Improving a nanobody against a cyclase

The target was a cyclase from a Verrucomicrobiota bacterium: MTHLAAALKQRQKGDQSIMYILIRHKVTDFAKWKSVYHEHLPARQKAGLKEVHLLRNTENPNEVILLFSVEDLDKAQAFAASDDLRQAMQRAGVSDKPDVYFLE

The starting nanobody, numbered sequentially along its chain, was: QVQLVESGGGMVQPGGSLRLSCAASGFTFRLYLMSWVRRAPGKGPEWVSTISARSSIKYYADSVKGRFTISRDNAKNTLYLQMNSLKPEDTALYYCARARPFSNPREGFDYWGQGTQVTVSS

Predicted structure:
């Protein structure tokens, strides 16, 4: 038990292989946004981002909340900073500045 | 409160070397892409280099490729720029900058240091 507890603590303390990004933004038209989001799936897969939840605010259905699991922080952030994503978000009609949270 | 403090600038002869440091505090340094940006006399800001959070990806402006090396020590919350084979045109105020998430790391910065002066003269 002591050896297992120490191993889990060390893995948890220094391991960033299980990390999440939570994103909140508004869109002008959810159906349009969803179409672009679906089309862009291969780019997210290449970046090691897996959708855990795609949620909509019940009081404002054009407010979208995404939870992604992150396999590789560097790849995810390179994707997040890419012109490809920026252009995709513009096409999708993202209408405010996203809030972004890095979670563990 | 986010703070970025650059150091290590100075005067060197052409062909010389300097190592710049940037001490970061007030944020979780290991989660951010970090950049060096420089401003030469009479010119606007010029992006120099960017390093990913875990150092697996490094980007350089064409003008410095092969001469400059960006690195970081996440345990010490410190960003570095090793500058070799320095030229007079490298003379500038060098800034440490934190990249804004979901922005082009060559243009999108939300915090900057005060800069450290590098002067290369014969």
């Amino acid at each position: 038990m002591t050896h297992l507890a120490a191993a889990l603590k060390q893995r948890q303390k220094g391991d960033q292989s299980i990390m999440y990004i939570l994103i909140r933004h508004k869109v002008t038209d959810f159906a349009k946004w969803k179409s672009v989001y679906h089309e862009h799936l291969p780019a997210r897969q290449k970046a090691g981002l897996k959708e855990v939840h795609l949620l909509r605010n019940t009081e404002n259905p054009n407010e979208v909340i995404l939870l992604f699991s992150v396999e590789d922080l560097d790849k995810a952030q390179a994707f997040a900073a890419s012109d490809d994503l920026r252009q995709a978000m513009q096409r999708a009609g993202v209408s405010d500045k996203p809030d972004v949270y890095f979670l563990e | 409160q986010v703070q970025l403090v650059e150091s290590g600038g100075g005067m060197v002869q052409p062909g010389g070397s300097l190592r710049l440091s940037c001490a970061a505090s007030g944020f979780t340094f290991r989660l951010y892409l970090m950049s060096w940006v420089r401003r030469a006399p009479g010119k606007g800001p010029e992006w120099v280099s960017t390093i990913s959070a875990r150092s697996s990806i490094k980007y350089y402006a064409d003008s410095v490729k092969g001469r400059f090396t960006i690195s970081r020590d996440n345990a010490k919350n410190t960003l570095y720029l090793q500058m070799n084979s320095l030229k007079p045109e490298d003379t500038a105020l060098y800034y440490c900058a934190r990249a804004r998430p979901f922005s082009n790391p060559r243009e999108g910065f939300d915090y900057w240091g005060q800069g450290t002066q590098v002067t290369v003269s014969s």

All structures and binding outcomes here came from computation, not measurement.

1. What Arg30 to Gln with Leu31 to Lys produced was weaker predicted binding than the starting nanobody, which remained the incumbent. Binder Arg30 had formed a salt bridge with target Glu104, whereas Gln only grazed target Leu73. Lys31 kept leucine's contacts with target Met19 and Gln77 and took over the bridge, apparently without making up for the change.

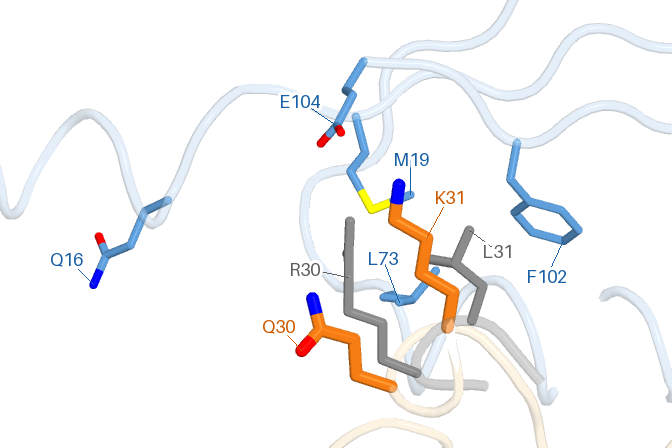
Leu31 to Lys and Arg30 to Gln, with old side chains gray, new ones orange, and target residues including Met19, Leu73 and Glu104 blue. Here and below, any dashes link polar atoms that lie close in one sampled model; the description keeps to bonds found in a majority of the models.

2. The variant carrying Leu33 to Asn and Ser56 to Tyr was predicted to bind far less tightly than the incumbent. Binder Leu33 had rested against target Gln77, and binder Ser56 had hydrogen-bonded to target Asp74. No reliable pose emerged, so lost packing or crowding by tyrosine could only be conjectured.

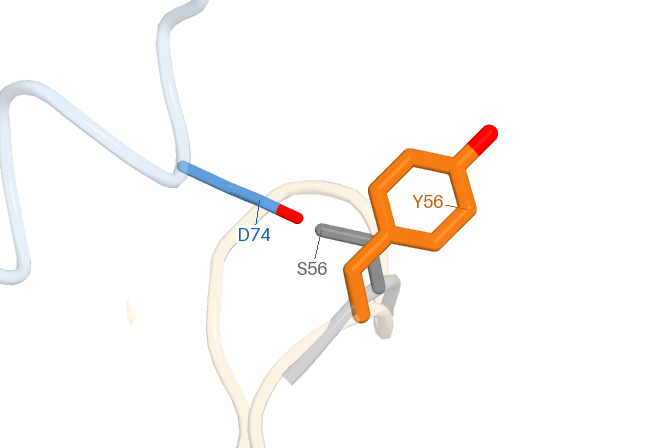
Ser56 to Tyr beside target Asp74.

3. Following Leu31 to Tyr, Ala53 to Asn and Ile57 to Leu, predicted binding was greatly reduced. The original side chains had packed against target Met19, Leu73 and Asp74, respectively. The variant could not be placed with confidence; Asn53 may have been too large for alanine's niche, but its effect was not isolated.

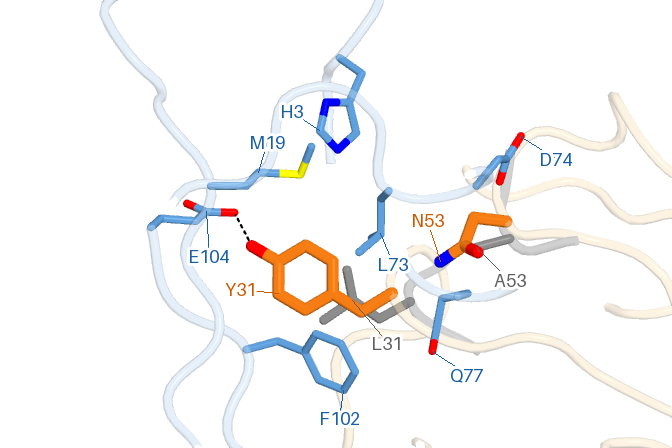
Leu31 to Tyr and Ala53 to Asn near target Met19, Leu73, Asp74 and Gln77.

4. Engineered into the incumbent, Ser56 to Asn and Tyr59 to Phe loosened modelled binding. Asn56 retained serine's hydrogen bonds to target Asp74, while Phe59 lost only a glancing contact with target Ala78. The binder even gained packing against target Phe102 and Lys97, so the contacts did not explain the decline.

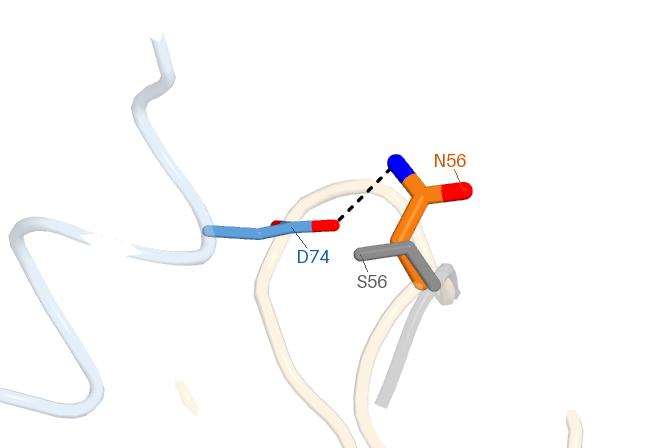
Ser56 to Asn beside target Asp74.

5. Arg54 to Asn with Phe102 to Thr pushed predicted binding downward. Asn54 preserved arginine's contacts with target Asp74. Binder Phe102, in CDR3, had nestled among target Ile23, Ala80, Leu85 and Val100, but threonine reached only Val100. Underfilling this hydrophobic pocket was the likelier cause.

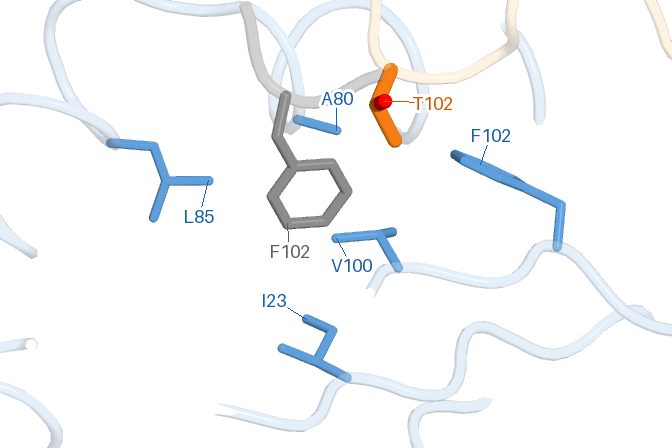
Binder Phe102 to Thr among target Ile23, Ala80, Leu85 and Val100.

6. What Leu33 to Tyr with Ala53 to Leu produced was much weaker computed binding. Binder Leu33 and Ala53 had lain against a target helix, at Gln77 and Leu73 respectively. Both substitutions added bulk and may have forced the surfaces apart, although there was no trustworthy pose to confirm it.

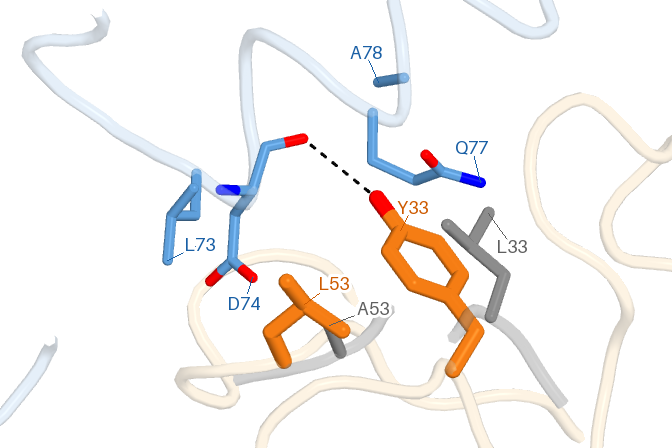
Ala53 to Leu and Leu33 to Tyr near target Leu73, Asp74, Gln77 and Ala78.

7. The complex with the Ser52 to Ala and Ser55 to Phe variant was predicted to be far looser than the incumbent's. Binder Ser52 had hydrogen-bonded to target Asp74, which binder Ser55 only brushed. The variant's placement was uncertain. Alanine could not supply that bond, and the new ring may also have disturbed the CDR2 loop.

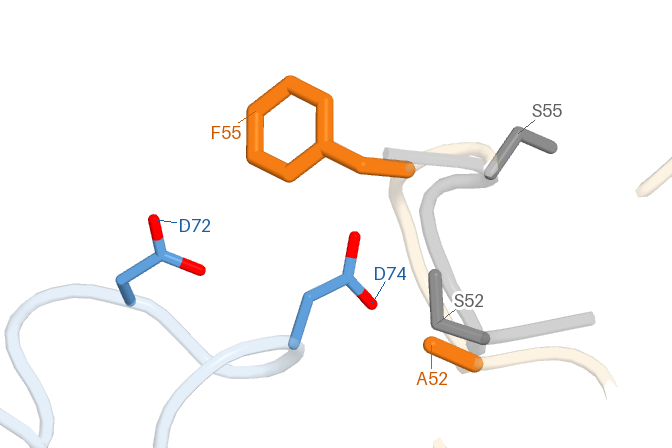
Ser55 to Phe and Ser52 to Ala near target Asp72 and Asp74.

8. Following Leu31 to Tyr, Ser55 to Gly and Asn104 to Gly, predicted binding was essentially unaltered, and the incumbent stayed. Tyr31 added packing against target Phe102 and a hydrogen bond to target Glu104. Gly55 made a backbone hydrogen bond to target Asp74, and Gly104 remained peripheral. Extra contacts thus brought no net gain. Since Tyr31 was tolerated here, it seemed unlikely to explain variant 3 alone.

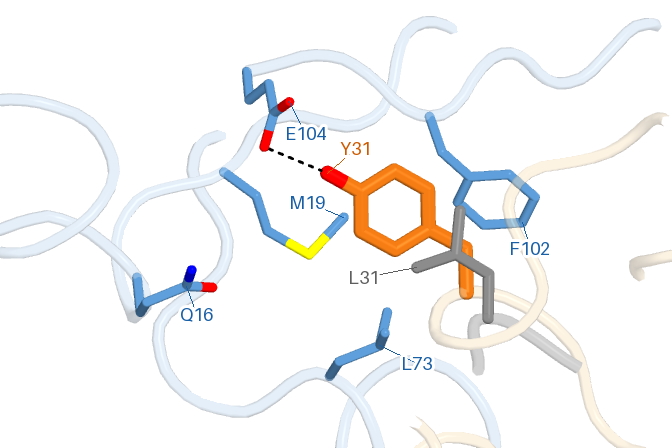
Leu31 to Tyr near target Met19, Phe102 and Glu104.

9. Introduced into the incumbent, Arg30 to Tyr and Arg54 to Tyr loosened predicted binding. Tyr54 kept the backbone hydrogen bond to target Asp74 and leaned against target Leu73. Tyr30 gave up the salt bridge to target Glu104. As in variant 1, removing binder Arg30 was a plausible cost, though not tested alone.

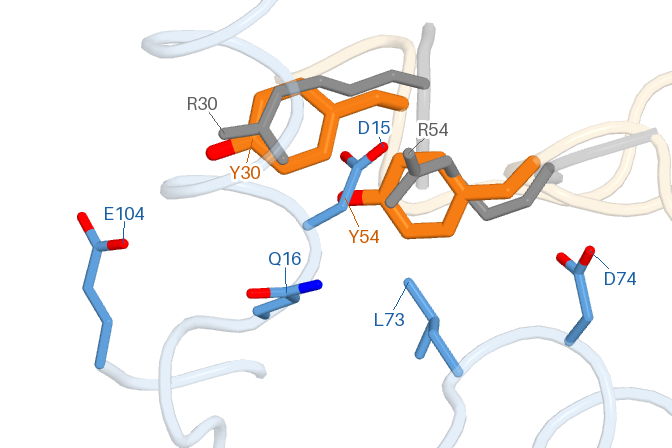
Arg54 to Tyr and Arg30 to Tyr near target Leu73, Asp74 and Glu104.

10. Ser55 to Met with Ser103 to Thr moved computed binding basically nowhere, and neither was kept. Met55 gained a backbone hydrogen bond to target Asp74, while Thr103, like serine, merely skimmed target Ala80 and Ala81. Neither side chain appeared to contribute much.

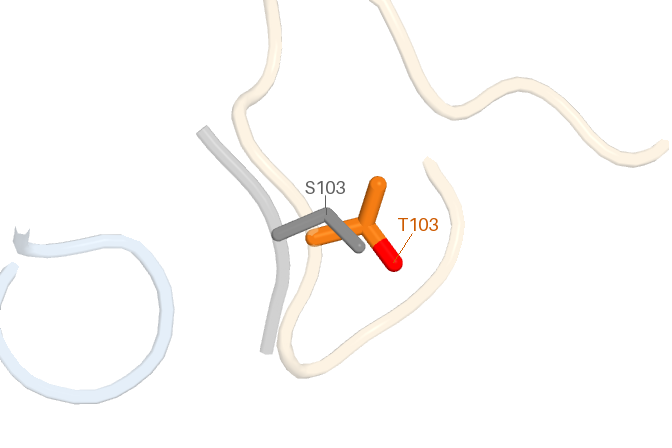
Binder Ser103 to Thr, with no target residue close enough to be drawn.

11. What Ala53 to Gly, Ile57 to Val and Tyr59 to Lys produced was about the same predicted binding, leaving the incumbent in place. Gly53 traded packing against target Leu73 for a backbone hydrogen bond to target Gln77. The shorter Val57 scarcely reached target Asp74, and Lys59 found no stable partner. New packing by binder Arg54, Ser56 and Phe102 may have offset the losses.

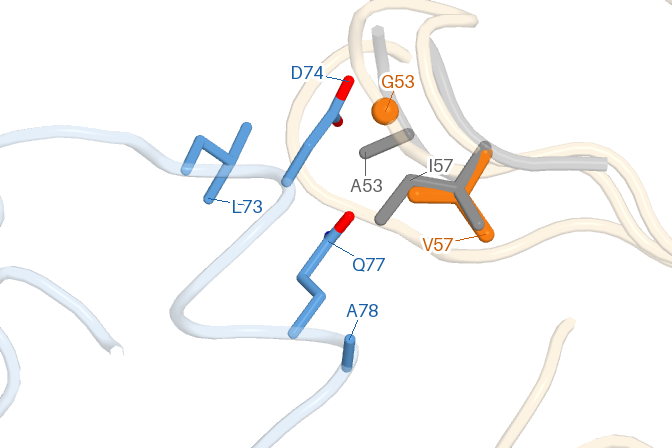
Ala53 to Gly and Ile57 to Val near target Leu73, Asp74, Gln77 and Ala78.

12. The variant carrying Ser52 to Trp and Arg54 to Lys was expected to bind far less tightly than the incumbent. Both original residues had hydrogen-bonded to and packed against target Asp74. A bulky indole perhaps could not fit in serine's place, but no dependable pose was available to show this.

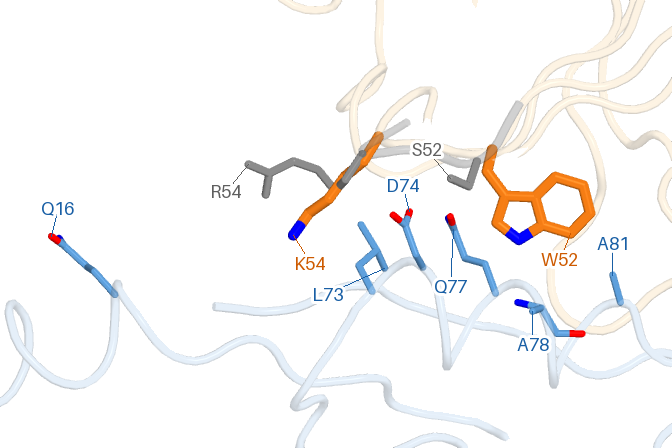
Arg54 to Lys and Ser52 to Trp near target Leu73, Asp74, Gln77 and Ala78.

13. Following Ser52 to Tyr and Arg54 to Ala, modelled binding was reduced. Tyr52 spread across target Asp74, Gln77 and Ala78 but lost serine's hydrogen bond, while Ala54 retained only its backbone bond to target Asp74. Together with variants 7 and 12, this suggested that binder position 52 needed a small hydrogen-bond donor.

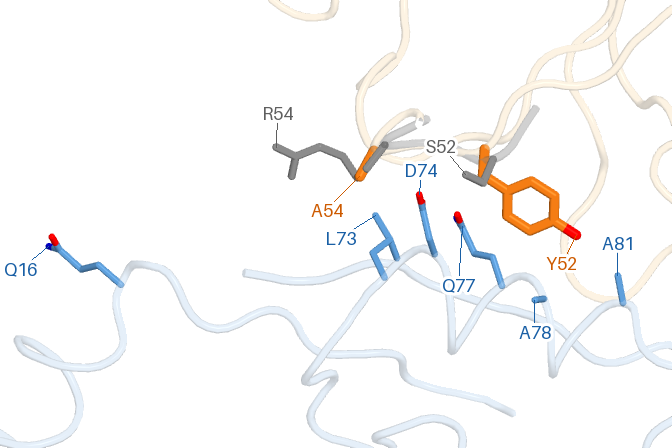
Ser52 to Tyr and Arg54 to Ala near target Asp74, Gln77 and Ala78.

14. Engineered into the incumbent, Phe102 to Trp and Asn104 to Asp tightened predicted binding, and this variant became the incumbent. Trp102 kept phenylalanine's pocket contacts, reached target Ile21 and made a backbone hydrogen bond to target Arg86. Binder Asn104 had hardly touched the target; Asp104 sat near the like charge of target Asp83, which nevertheless gained a salt bridge with binder Arg106. Binder Leu31 and Tyr32 settled against target Phe102, while binder Arg30 lost its bridge, evidently not an essential one. Fuller occupation of the pocket was a reasonable explanation, although the substitutions were not separated.

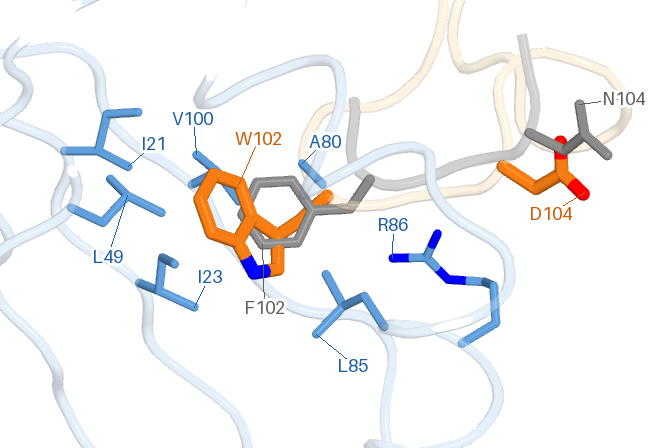
Binder Phe102 to Trp and Asn104 to Asp near target Ile21, Ile23, Leu85, Arg86 and Val100.

15. Pro101 to Met with Trp102 to Val pushed predicted binding downward, and both were discarded. Binder Pro101 had touched target Val100 and Phe102, but methionine held only the latter. Val102 no longer reached target Ile21, Ile23 or Leu85, and the pose shifted, restoring the binder's Arg30 bridge but drawing its Leu31 and Tyr32 off target Phe102. As in variant 5, a small side chain seemed a poor match for the pocket.

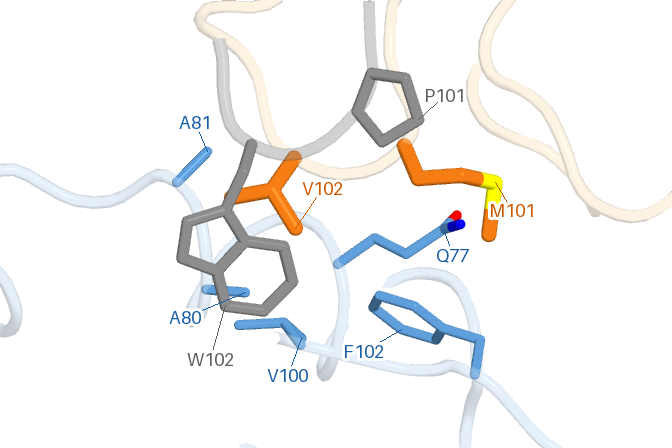
Trp102 to Val and Pro101 to Met near target Ala80, Ala81, Val100 and Phe102, with the old binder laid onto the new pose.

16. The variant carrying Ser52 to Thr and Ile57 to Phe was predicted to bind more tightly than the incumbent, and replaced it. Thr52 preserved the small hydroxyl-bearing side chain and its hydrogen bond to target Asp74. Binder Ile57 had by then only grazed the helix, whereas Phe57 covered target Asp74, Lys75 and Ala78, probably an advantage of its broad ring. Binder Ala53 and Ser55 gained backbone hydrogen bonds to target Gln77 and Asp74, respectively, although binder Trp102 lost contact with target Ile21.

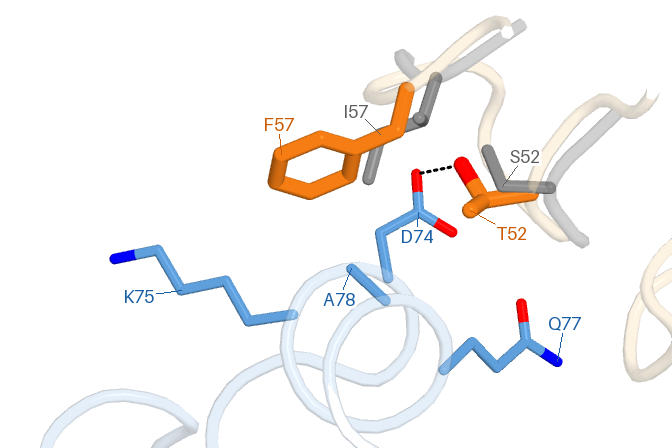
Ile57 to Phe and Ser52 to Thr near target Asp74, Lys75, Gln77 and Ala78.

17. Following Ala53 to Ser, Arg54 to Tyr and Phe57 to Tyr, predicted binding was enhanced, and all three were kept. Ser53 stayed small, retained alanine's contacts and added a hydrogen bond to target Gln77. Tyr54 packed against target Asp74 as well as Leu73, and Tyr57 covered the same residues as phenylalanine. The new bond and the added packing may both have helped. Tyr54 had also appeared in variant 9, a reminder that a combination can fare poorly without ruling out each of its substitutions.

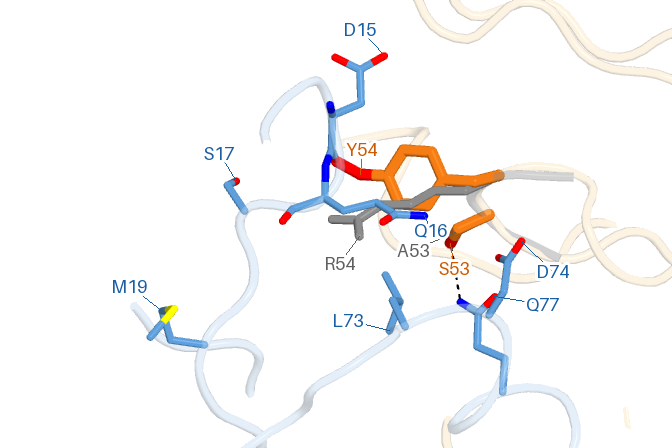
Ala53 to Ser and Arg54 to Tyr near target Leu73, Asp74 and Gln77.

Variant 17 was the best overall, with far stronger predicted binding than the start. It carried Thr52, Ser53, Tyr54, Tyr57, Trp102 and Asp104 as its substitutions: QVQLVESGGGMVQPGGSLRLSCAASGFTFRLYLMSWVRRAPGKGPEWVSTITSYSSYKYYADSVKGRFTISRDNAKNTLYLQMNSLKPEDTALYYCARARPWSDPREGFDYWGQGTQVTVSS

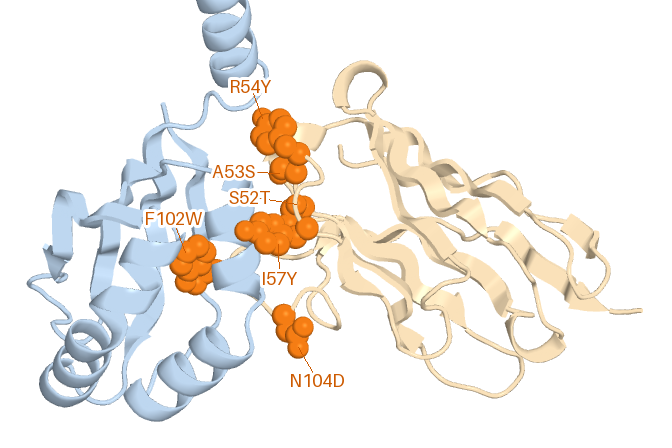
The whole final complex, with the target pale blue, the binder pale orange, and side chains that differ from the start as orange spheres.

The predictions favored a binder with two anchors. The first was CDR2, whose residues 52 to 56 gathered hydrogen bonds around target Asp74, many involving backbone. The preferred pattern was a small hydroxyl-bearing residue at binder position 52, a small residue at 53, such as serine bonding to target Gln77, and an aromatic ring at 57, with tyrosine also accommodated at 54.

The second anchor was a large aromatic residue at binder position 102. In the final model, tryptophan lay among target Ile23, Leu49, Phe79, Ala80, Leu85, Met89, Pro98 and Val100. Nearby, binder Asp104 and Arg106 formed salt bridges with target Arg86 and Asp83, respectively. Binder Leu31, Tyr32 and Pro101 added packing against target Phe102, and binder Leu33 against target Gln77.

The predictions disfavored variants that shrank binder residue 102, removed the small donor at 52, put anything larger than serine at 53, or replaced Arg30, Leu33 or Ser56. Because every variant combined substitutions, each of these preferences remained an inference.